# Side-chain replacements in a nanobody against pyridoxamine 5'-phosphate oxidase

The target is pyridoxamine 5'-phosphate oxidase from Enemella dayhoffiae.

Target sequence: MNDPVQELDESECWRLLGSQQVGRLATGAQPRPEIFPVNFVLDEGSIVFRTAPGNKLITLVINNQVAFEVDEYAAEASGWSVVCHGRAAIVEDAERIDRIAGLGLQPWVSTIKTHYVAIEVDEITGRRFNFGEQPEIEG

Starting nanobody, numbered sequentially along the chain: QVQLQESGGGLVQAGGSLRLSCAASGSIVSDYAMTWYRQAPGKQREWVATMMPRGTTYYASSVEGRFTLSRDNAKNTVYLQMNSLKPEDTAVYYCNLNDGLRYYWGQGTQVTVSS

Folding the sequences together gives this model.
């Protein structure tokens, strides 16, 4: 039997990360870890998402280390998962904001101001897994 | 080294059709998000359409229903079929590959739609 979990190299991790449009952002434990989905794009080694004004969860991520995860499952309990670690910060540069908007990370509603948050990725790891059927046990 | 080459632009009357091609070398088009942008003189570059590695396509509202993305993996080429063209579609069209770390751009191809 092959190892049901295999580590992916970094280039494959980046490729798989970019194949998804929604990921899970995990905060640190303060007061407790939170996980929430975000629609994202990739921008030169960063994961970028937008947030609404006054989003209280954003205060848990800004200037902190966060984790970000994407995955995909195929039938039969196979699939892959990519996890990134990095520091999140508000994007303030106007030229960068214009570039990010042009990547298809569309605004929430045309009349609502948004903030963009970038996670500068420090570490990216990934796993491919296939758990298959368990063998029957004879008594 | 990743290189992108657009072709298929030209002059067309309103209501007409064109098919743009983006041929890639040094990378595989089905591995990355492939995006078309356009830029008219004096305007900011505008997102047009994106094809994800799995083949899902997304379109700007201004072109949805008129433009269709496709790809030919054997030729490592992405296509933008543009139907029912309008004068406001006049622009230089650029192909883009985003590998998550870098953006790769073609030189652009001019599309001109006369009324």
């Amino acid at each position: 039997m092959n190892d049901p979990v295999q580590e992916l190299d970094e280039s494959e991790c980046w490729r798989l990360l970019g194949s998804q449009q929604v990921g899970r952002l995990a905060t640190g434990a303060q007061p407790r870890p939170e996980i929430f989905p975000v629609n994202f794009v990739l921008d030169e080694g960063s994961i970028v998402f937008r947030t609404a004004p006054g989003n209280k969860l954003i205060t848990l991520v800004i200037n902190n280390q966060v984790a970000f995860e994407v995955d995909e499952y195929a039938a039969e309990a196979s699939g892959w998962s990519v996890v990134c670690h990095g520091r999140a910060a508000i994007v303030e540069d106007a030229e960068r904001i214009d570039r990010i908007a042009g990547l298809g990370l569309q605004p929430w509603v045309s009349t609502i101001k948004t903030h963009y948050v970038a996670i500068e990725v420090d570490e990216i790891t990934g796993r491919r897994f296939n758990f298959g059927e368990q063998p029957e046990i004879e008594g | 080294q990743v290189q992108l080459q657009e072709s298929g632009g030209g002059l067309v009357q309103a209501g007409g059709s064109l098919r743009l091609s983006c041929a890639a070398s040094g990378s595989i088009v089905s591995d990355y998000a492939m995006t078309w942008y356009r830029q008219a003189p004096g305007k900011q570059r505008e997102w047009v359409a994106t094809m994800m590695p799995r083949g899902t396509t997304y379109y700007a509202s201004s072109v949805e229903g008129r433009f269709t993305l496709s790809r030919d993996n054997a030729k490592n080429t992405v296509y933008l079929q543009m139907n029912s063209l309008k004068p406001e579609d006049t622009a230089v069209y650029y192909c883009n590959l985003n590998d998550g770390l870098r953006y790769y751009w073609g030189q652009g191809t001019q599309v001109t739609v006369s009324s």

All structures and binding outcomes here are computed predictions, not laboratory measurements.

## Round 1: M to S at position 52

Replacing M with S at position 52, in the binder's CDR2 loop, makes predicted affinity fall sharply. M52 rests against target S19 and Q21, whereas the serine variant has no reliable placement on the target. Serine is probably too short to cover that surface. The starting nanobody remains the best design so far.

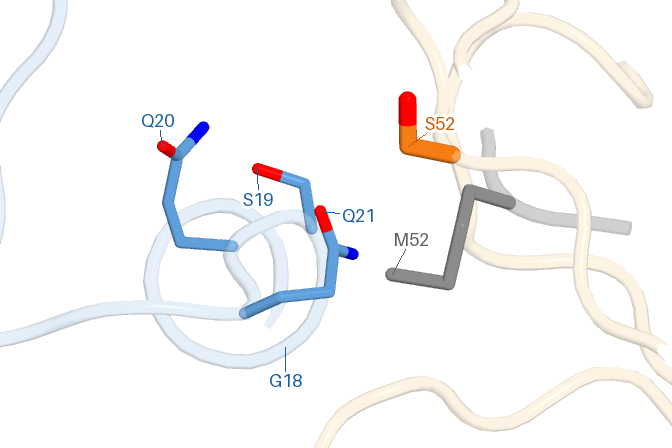
M to S at position 52, with the old side chain in gray, the new one in orange, and target G18, S19, Q20 and Q21 in blue. Here and below, any dashes link polar atoms that lie close in one sampled model; only those that persist from model to model count as bonds in the text.

## Round 2: G to A at position 100

G to A at position 100, in CDR3, comes out far behind in the prediction. The backbone of G100 hydrogen-bonds to that of target G45; with alanine, the binding geometry is uncertain. Glycine allows close approach and unusual backbone angles, and even a methyl group may interfere with either.

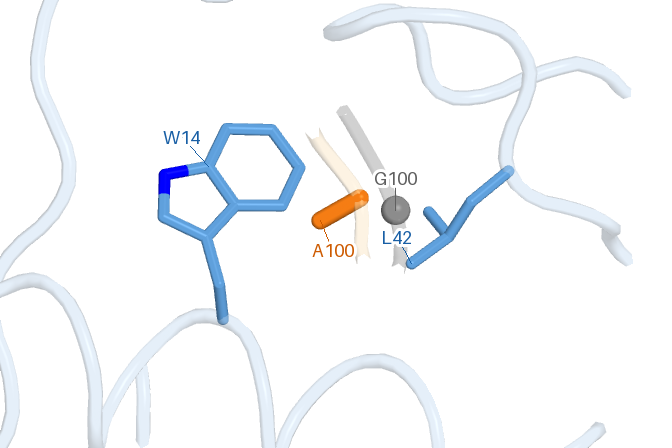
G to A at position 100, overlaid on the earlier pose beside target W14 and L42.

## Round 3: Y to R at position 32, M to Y at 52, N to L at 98

This round combines Y to R at position 32, M to Y at position 52 and N to L at position 98, one in each CDR. Predicted affinity decreases greatly. Beforehand, binder Y32 lies against target R15, M52 covers target S19 and Q21, and N98 hydrogen-bonds to the backbone of target L42. Leucine's side chain cannot make that bond, and arginine may repel R15, but no dependable complex emerges and no single replacement can be blamed.

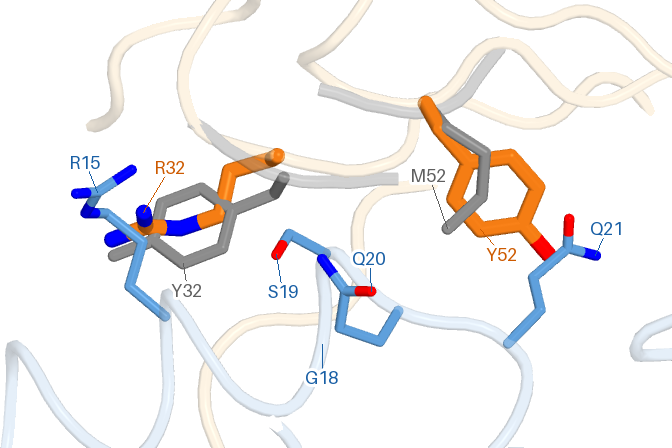
M to Y at position 52 and Y to R at position 32, overlaid on the earlier pose near target R15, S19 and Q21.

## Round 4: G to V at position 100

With G to V at position 100, predicted affinity falls steeply. Where glycine bonds to the backbone of target G45, valine yields no trustworthy arrangement. Its branched side chain restricts the backbone more than alanine does, consistent with a need for glycine's flexibility or small size.

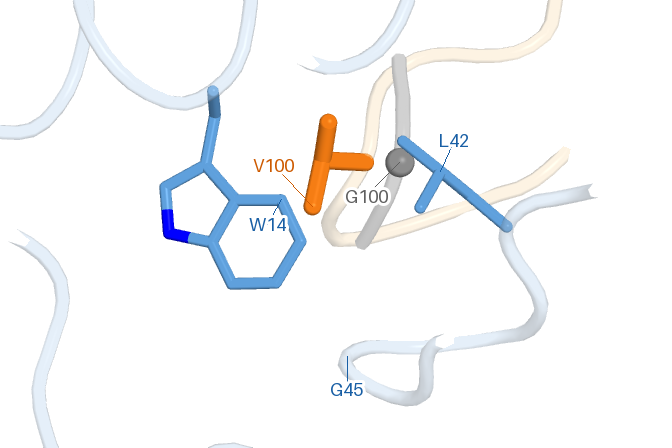
G to V at position 100, superimposed on the earlier pose with target W14, L42 and G45.

## Round 5: D to E at position 31

D to E at position 31, in CDR1, leaves predicted affinity about the same. D31 lies against target R15 and forms a salt bridge with it. The longer glutamate keeps the charge and the packing but not the bridge, suggesting that this particular ion pair contributes little. The best design so far keeps D31.

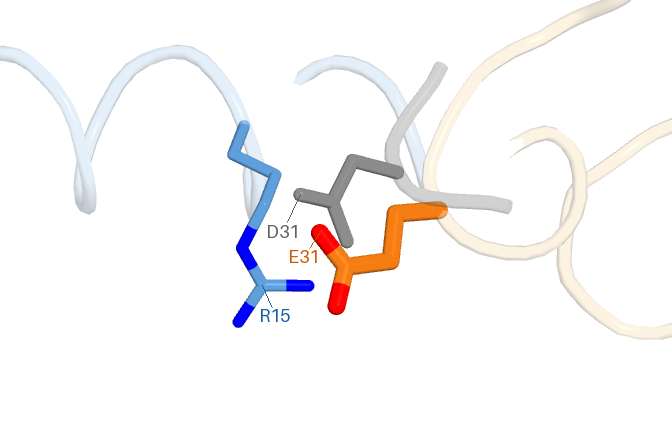
D to E at position 31, next to target R15.

## Round 6: G to Q at position 100

The variant with G to Q at position 100 comes out far behind in the prediction. It cannot be placed with confidence, so the fate of the backbone bond to target G45 is unknown. Small, branched and long polar side chains now fare alike, which suggests that having a side chain at all is the difficulty.

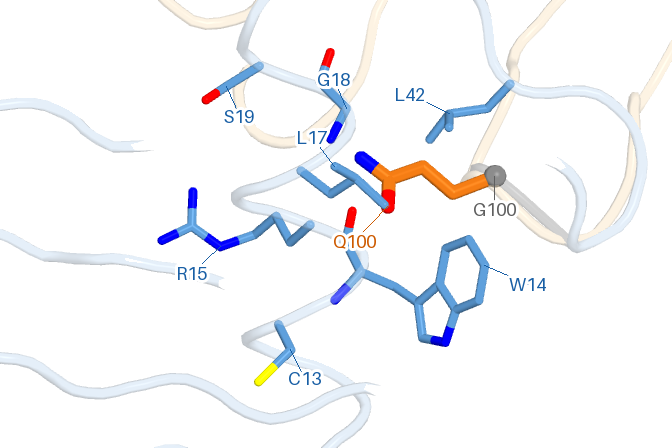
G to Q at position 100, overlaid on the earlier pose among target residues including W14, L17, G18 and L42.

## Round 7: Y to G at position 103

Changing Y to G at position 103, in CDR3, causes a large decrease in predicted affinity. Binder Y103 hydrogen-bonds to target D43 and the backbone of target L42, while nestling against target D43, E44, R99 and L103. Glycine removes both ring and hydroxyl, which plausibly explains why the variant finds no well-defined position.

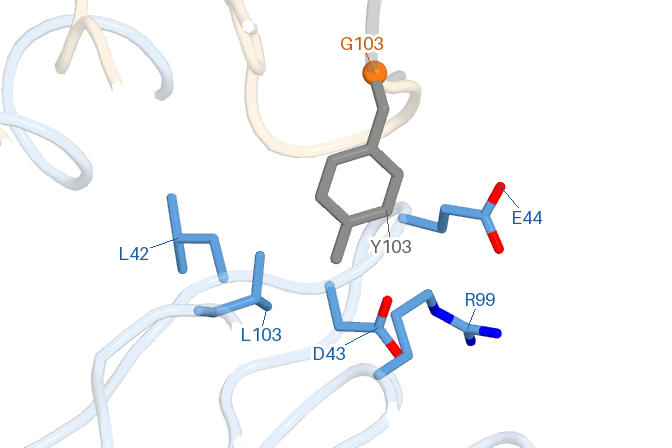
Y to G at position 103, overlaid on the earlier pose with target L42, D43, E44, R99 and L103.

## Round 8: Y to F at position 32, D to V at 99, L to I at 101

Y to F at position 32, D to V at position 99 and L to I at position 101 arrive together, and predicted affinity falls a long way. Binder Y32 originally meets target R15, while L101 leans on target W14 and D99 only grazes it. The variant's contacts cannot be assigned reliably. A lost hydroxyl, a lost charge or branching on both sides of binder G100 could each matter.

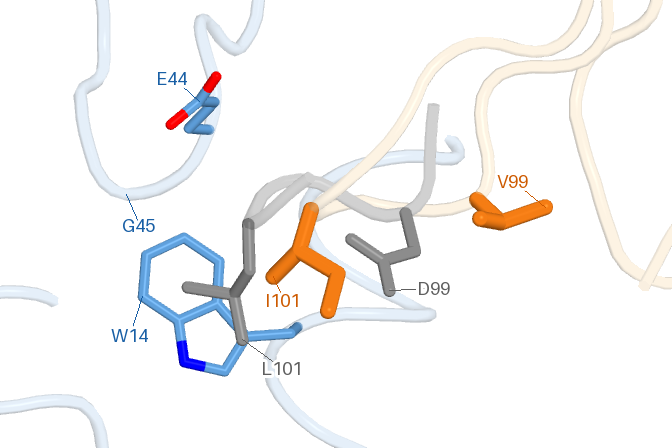
L to I at position 101 and D to V at position 99, with target W14, E44 and G45.

## Round 9: Y to N at position 103

After Y to N at position 103, predicted affinity decreases sharply, and the modelled complex is uncertain. Asparagine can form hydrogen bonds, but it probably lacks the reach and broad face that let tyrosine span target D43, E44, R99 and L103.

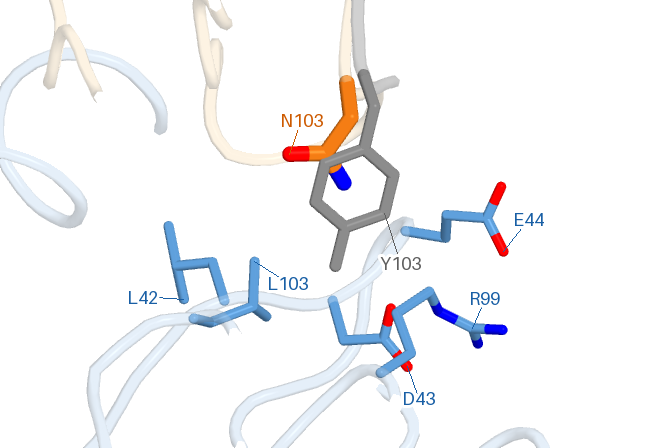
Y to N at position 103, superimposed on the earlier pose near target L42, D43, E44, R99 and L103.

## Round 10: Y to S at position 103

Y to S at position 103 comes out far behind in the prediction, with no convincing bound arrangement. Serine retains a hydroxyl but holds it close to the backbone, probably too far away to reproduce tyrosine's bonds to target L42 and D43. Polarity alone seems insufficient here.

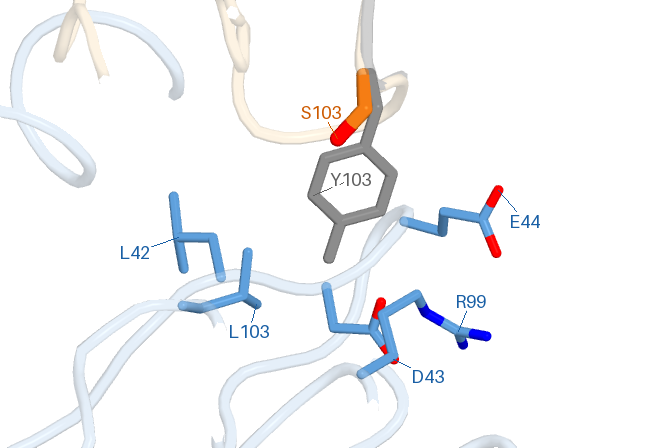
Y to S at position 103, set on the earlier pose beside target L42, D43, E44, R99 and L103.

## Round 11: Y to G at position 32

Replacing Y with G at position 32 brings a large fall in predicted affinity. The tyrosine rests against target R15, and aromatic rings generally suit arginine's flat, charged end. Glycine offers no such surface and may loosen CDR1, though the variant's placement is too doubtful to distinguish these explanations.

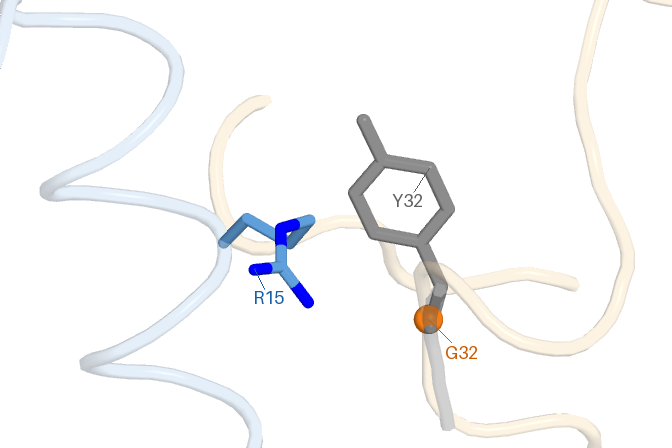
Y to G at position 32, overlaid on the earlier pose beside target R15.

## Round 12: Y to R at position 58, L to F at 101, Y to R at 103

The replacements are Y to R at position 58, L to F at position 101 and Y to R at position 103. Together they come out far behind in the prediction. They alter binder Y58, which touches and hydrogen-bonds to target Q21, as well as the residues facing target W14 and D43. No credible new contacts emerge. Losing Y103 may be enough, given the earlier rounds, but this variant does not separate the effects.

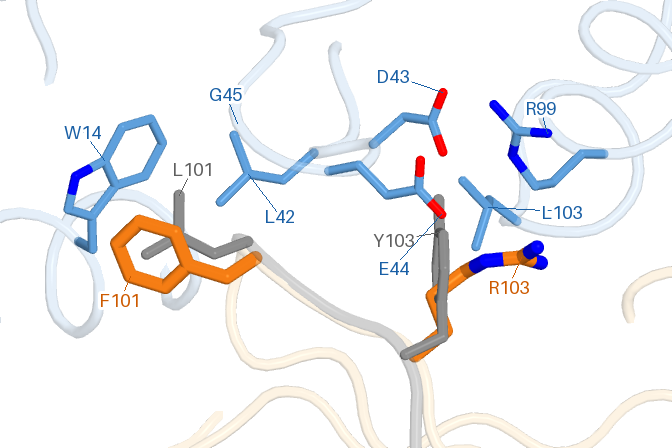
Y to R at position 103 and L to F at position 101, with target residues including W14, D43, E44 and R99.

## Round 13: M to W at position 52

With M to W at position 52, predicted affinity rises. Methionine contacts target S19 and Q21, whereas tryptophan settles against Q21 alone, so the contacts do not by themselves explain the gain. A broad, rigid ring may fit this surface more snugly, consistent with serine's poor showing; tyrosine appears only in a combination and cannot be judged separately. The W52 variant becomes the best design so far.

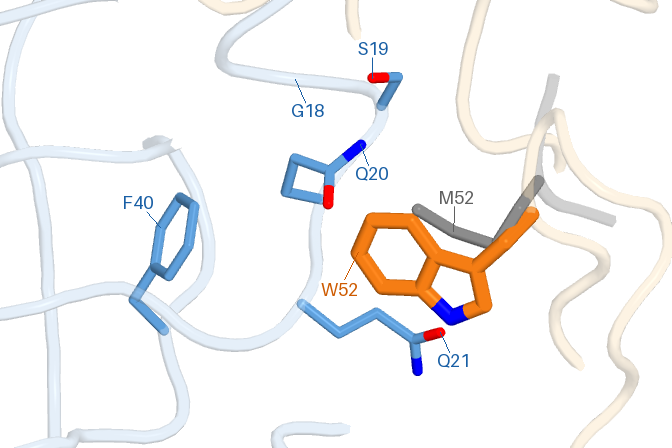
M to W at position 52, with target G18, S19, Q20, Q21 and F40.

## Round 14: A to V at position 33

Added to the W52 design, A to V at position 33 in CDR1 comes out ahead in the prediction. Alanine makes no consistent contact, and valine just brushes target G18. It may fill a small gap or steady the loop, although so light a touch is thin evidence. V33 is carried forward with W52.

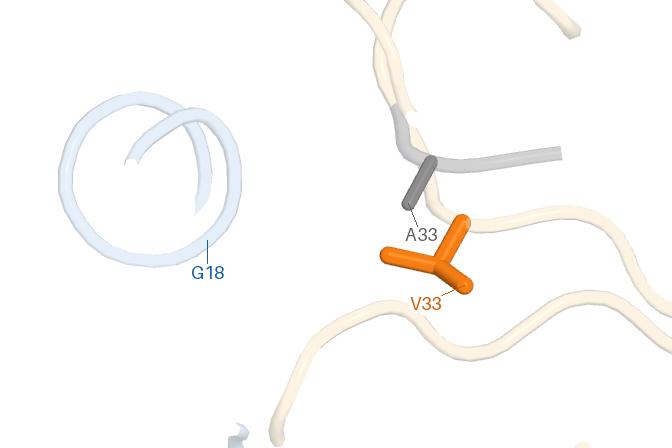
A to V at position 33, beside target G18.

## Round 15: R to K at position 54, T to I at 57, L to R at 101

This round adds R to K at position 54, T to I at position 57 and L to R at position 101, and predicted affinity increases. Binder R54, salt-bridged to target E72 at the start, by now only skims it and target S19, Q20 and Q21. Lysine restores the bridge. Binder R101 keeps leucine's contact with target W14 and adds a salt bridge to target E10, as suits a long side chain with a charged tip.

Position 57 has no lasting target contact before or after, and a backbone hydrogen bond between binder G100 and target E44 disappears. The new charge pairs are a plausible source of the gain, but no replacement is tested alone. All three enter the best design so far.

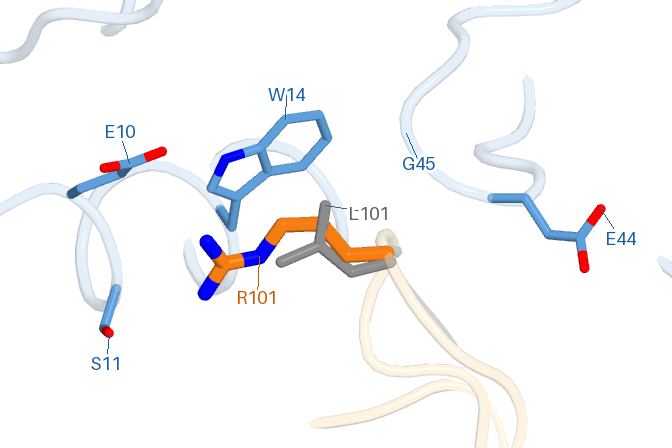
L to R at position 101, with target E10, S11, W14, E44 and G45.

## Round 16: T to V at position 50, Y to L at 58, R to N at 101

Combining T to V at position 50, Y to L at position 58 and R to N at position 101 makes predicted affinity fall heavily. Beforehand, binder T50 hydrogen-bonds to the backbone of target G102, Y58 bonds to target Q21 and lies against target L103 and G104, and R101 engages target E10 and W14. The variant has no reliable placement. Valine and leucine lack hydroxyls and asparagine lacks charge, so any of them could contribute. None is kept.

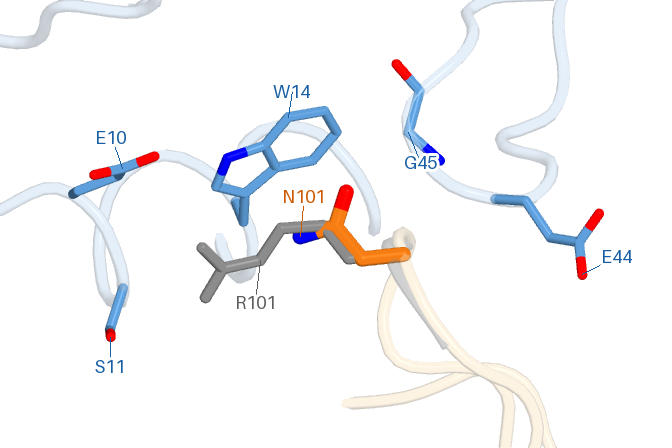
R to N at position 101, overlaid on the earlier pose near target residues including E10 and W14.

## The best design overall

The design from round 15 comes out far ahead of the start in the prediction, and its interface is modelled with confidence. It differs from the start by V33, W52, K54, I57 and R101.

Final sequence: QVQLQESGGGLVQAGGSLRLSCAASGSIVSDYVMTWYRQAPGKQREWVATMWPKGTIYYASSVEGRFTLSRDNAKNTVYLQMNSLKPEDTAVYYCNLNDGRRYYWGQGTQVTVSS

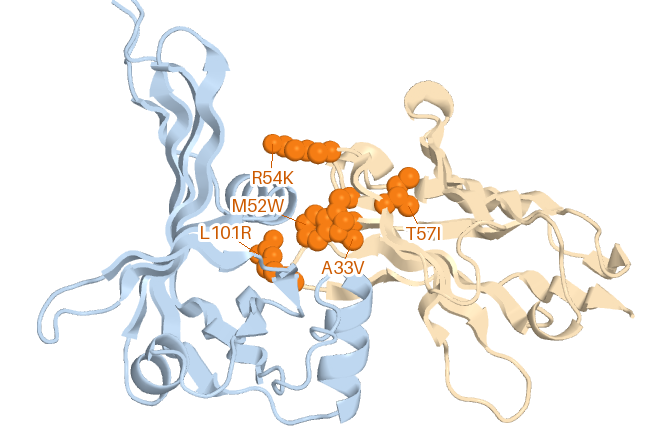
The whole final complex, with the target in pale blue, the binder in pale orange and the side chains that differ from the start as orange spheres.

## What this target wants from a binder

In CDR3, the predictions favor glycine at position 100, bonded to the backbone of target G45, and tyrosine at position 103, against target D43, E44 and R99. Binder N98 adds a hydrogen bond to the backbone of target L42. In CDR1, they favor Y32 against target R15 and valine over alanine at position 33, while position 31 accepts either acidic residue.

In CDR2, they favor tryptophan at position 52, which in the final model lies against target Q21 and V41 and hydrogen-bonds to the backbone of target L103. Around it, binder T56 and Y58 bond to target Q21, and binder T50 and framework W47 to the backbone of target G102. Long, positive side chains at positions 54 and 101 appear to suit target E72 and E10, though that evidence comes from a combined change.

The predictions argue against adding a side chain at binder position 100 or putting small residues at positions 32, 52 and 103. Replacing the hydrogen-bonding residues at positions 50, 58 and 98 also looks risky, although none is tested alone.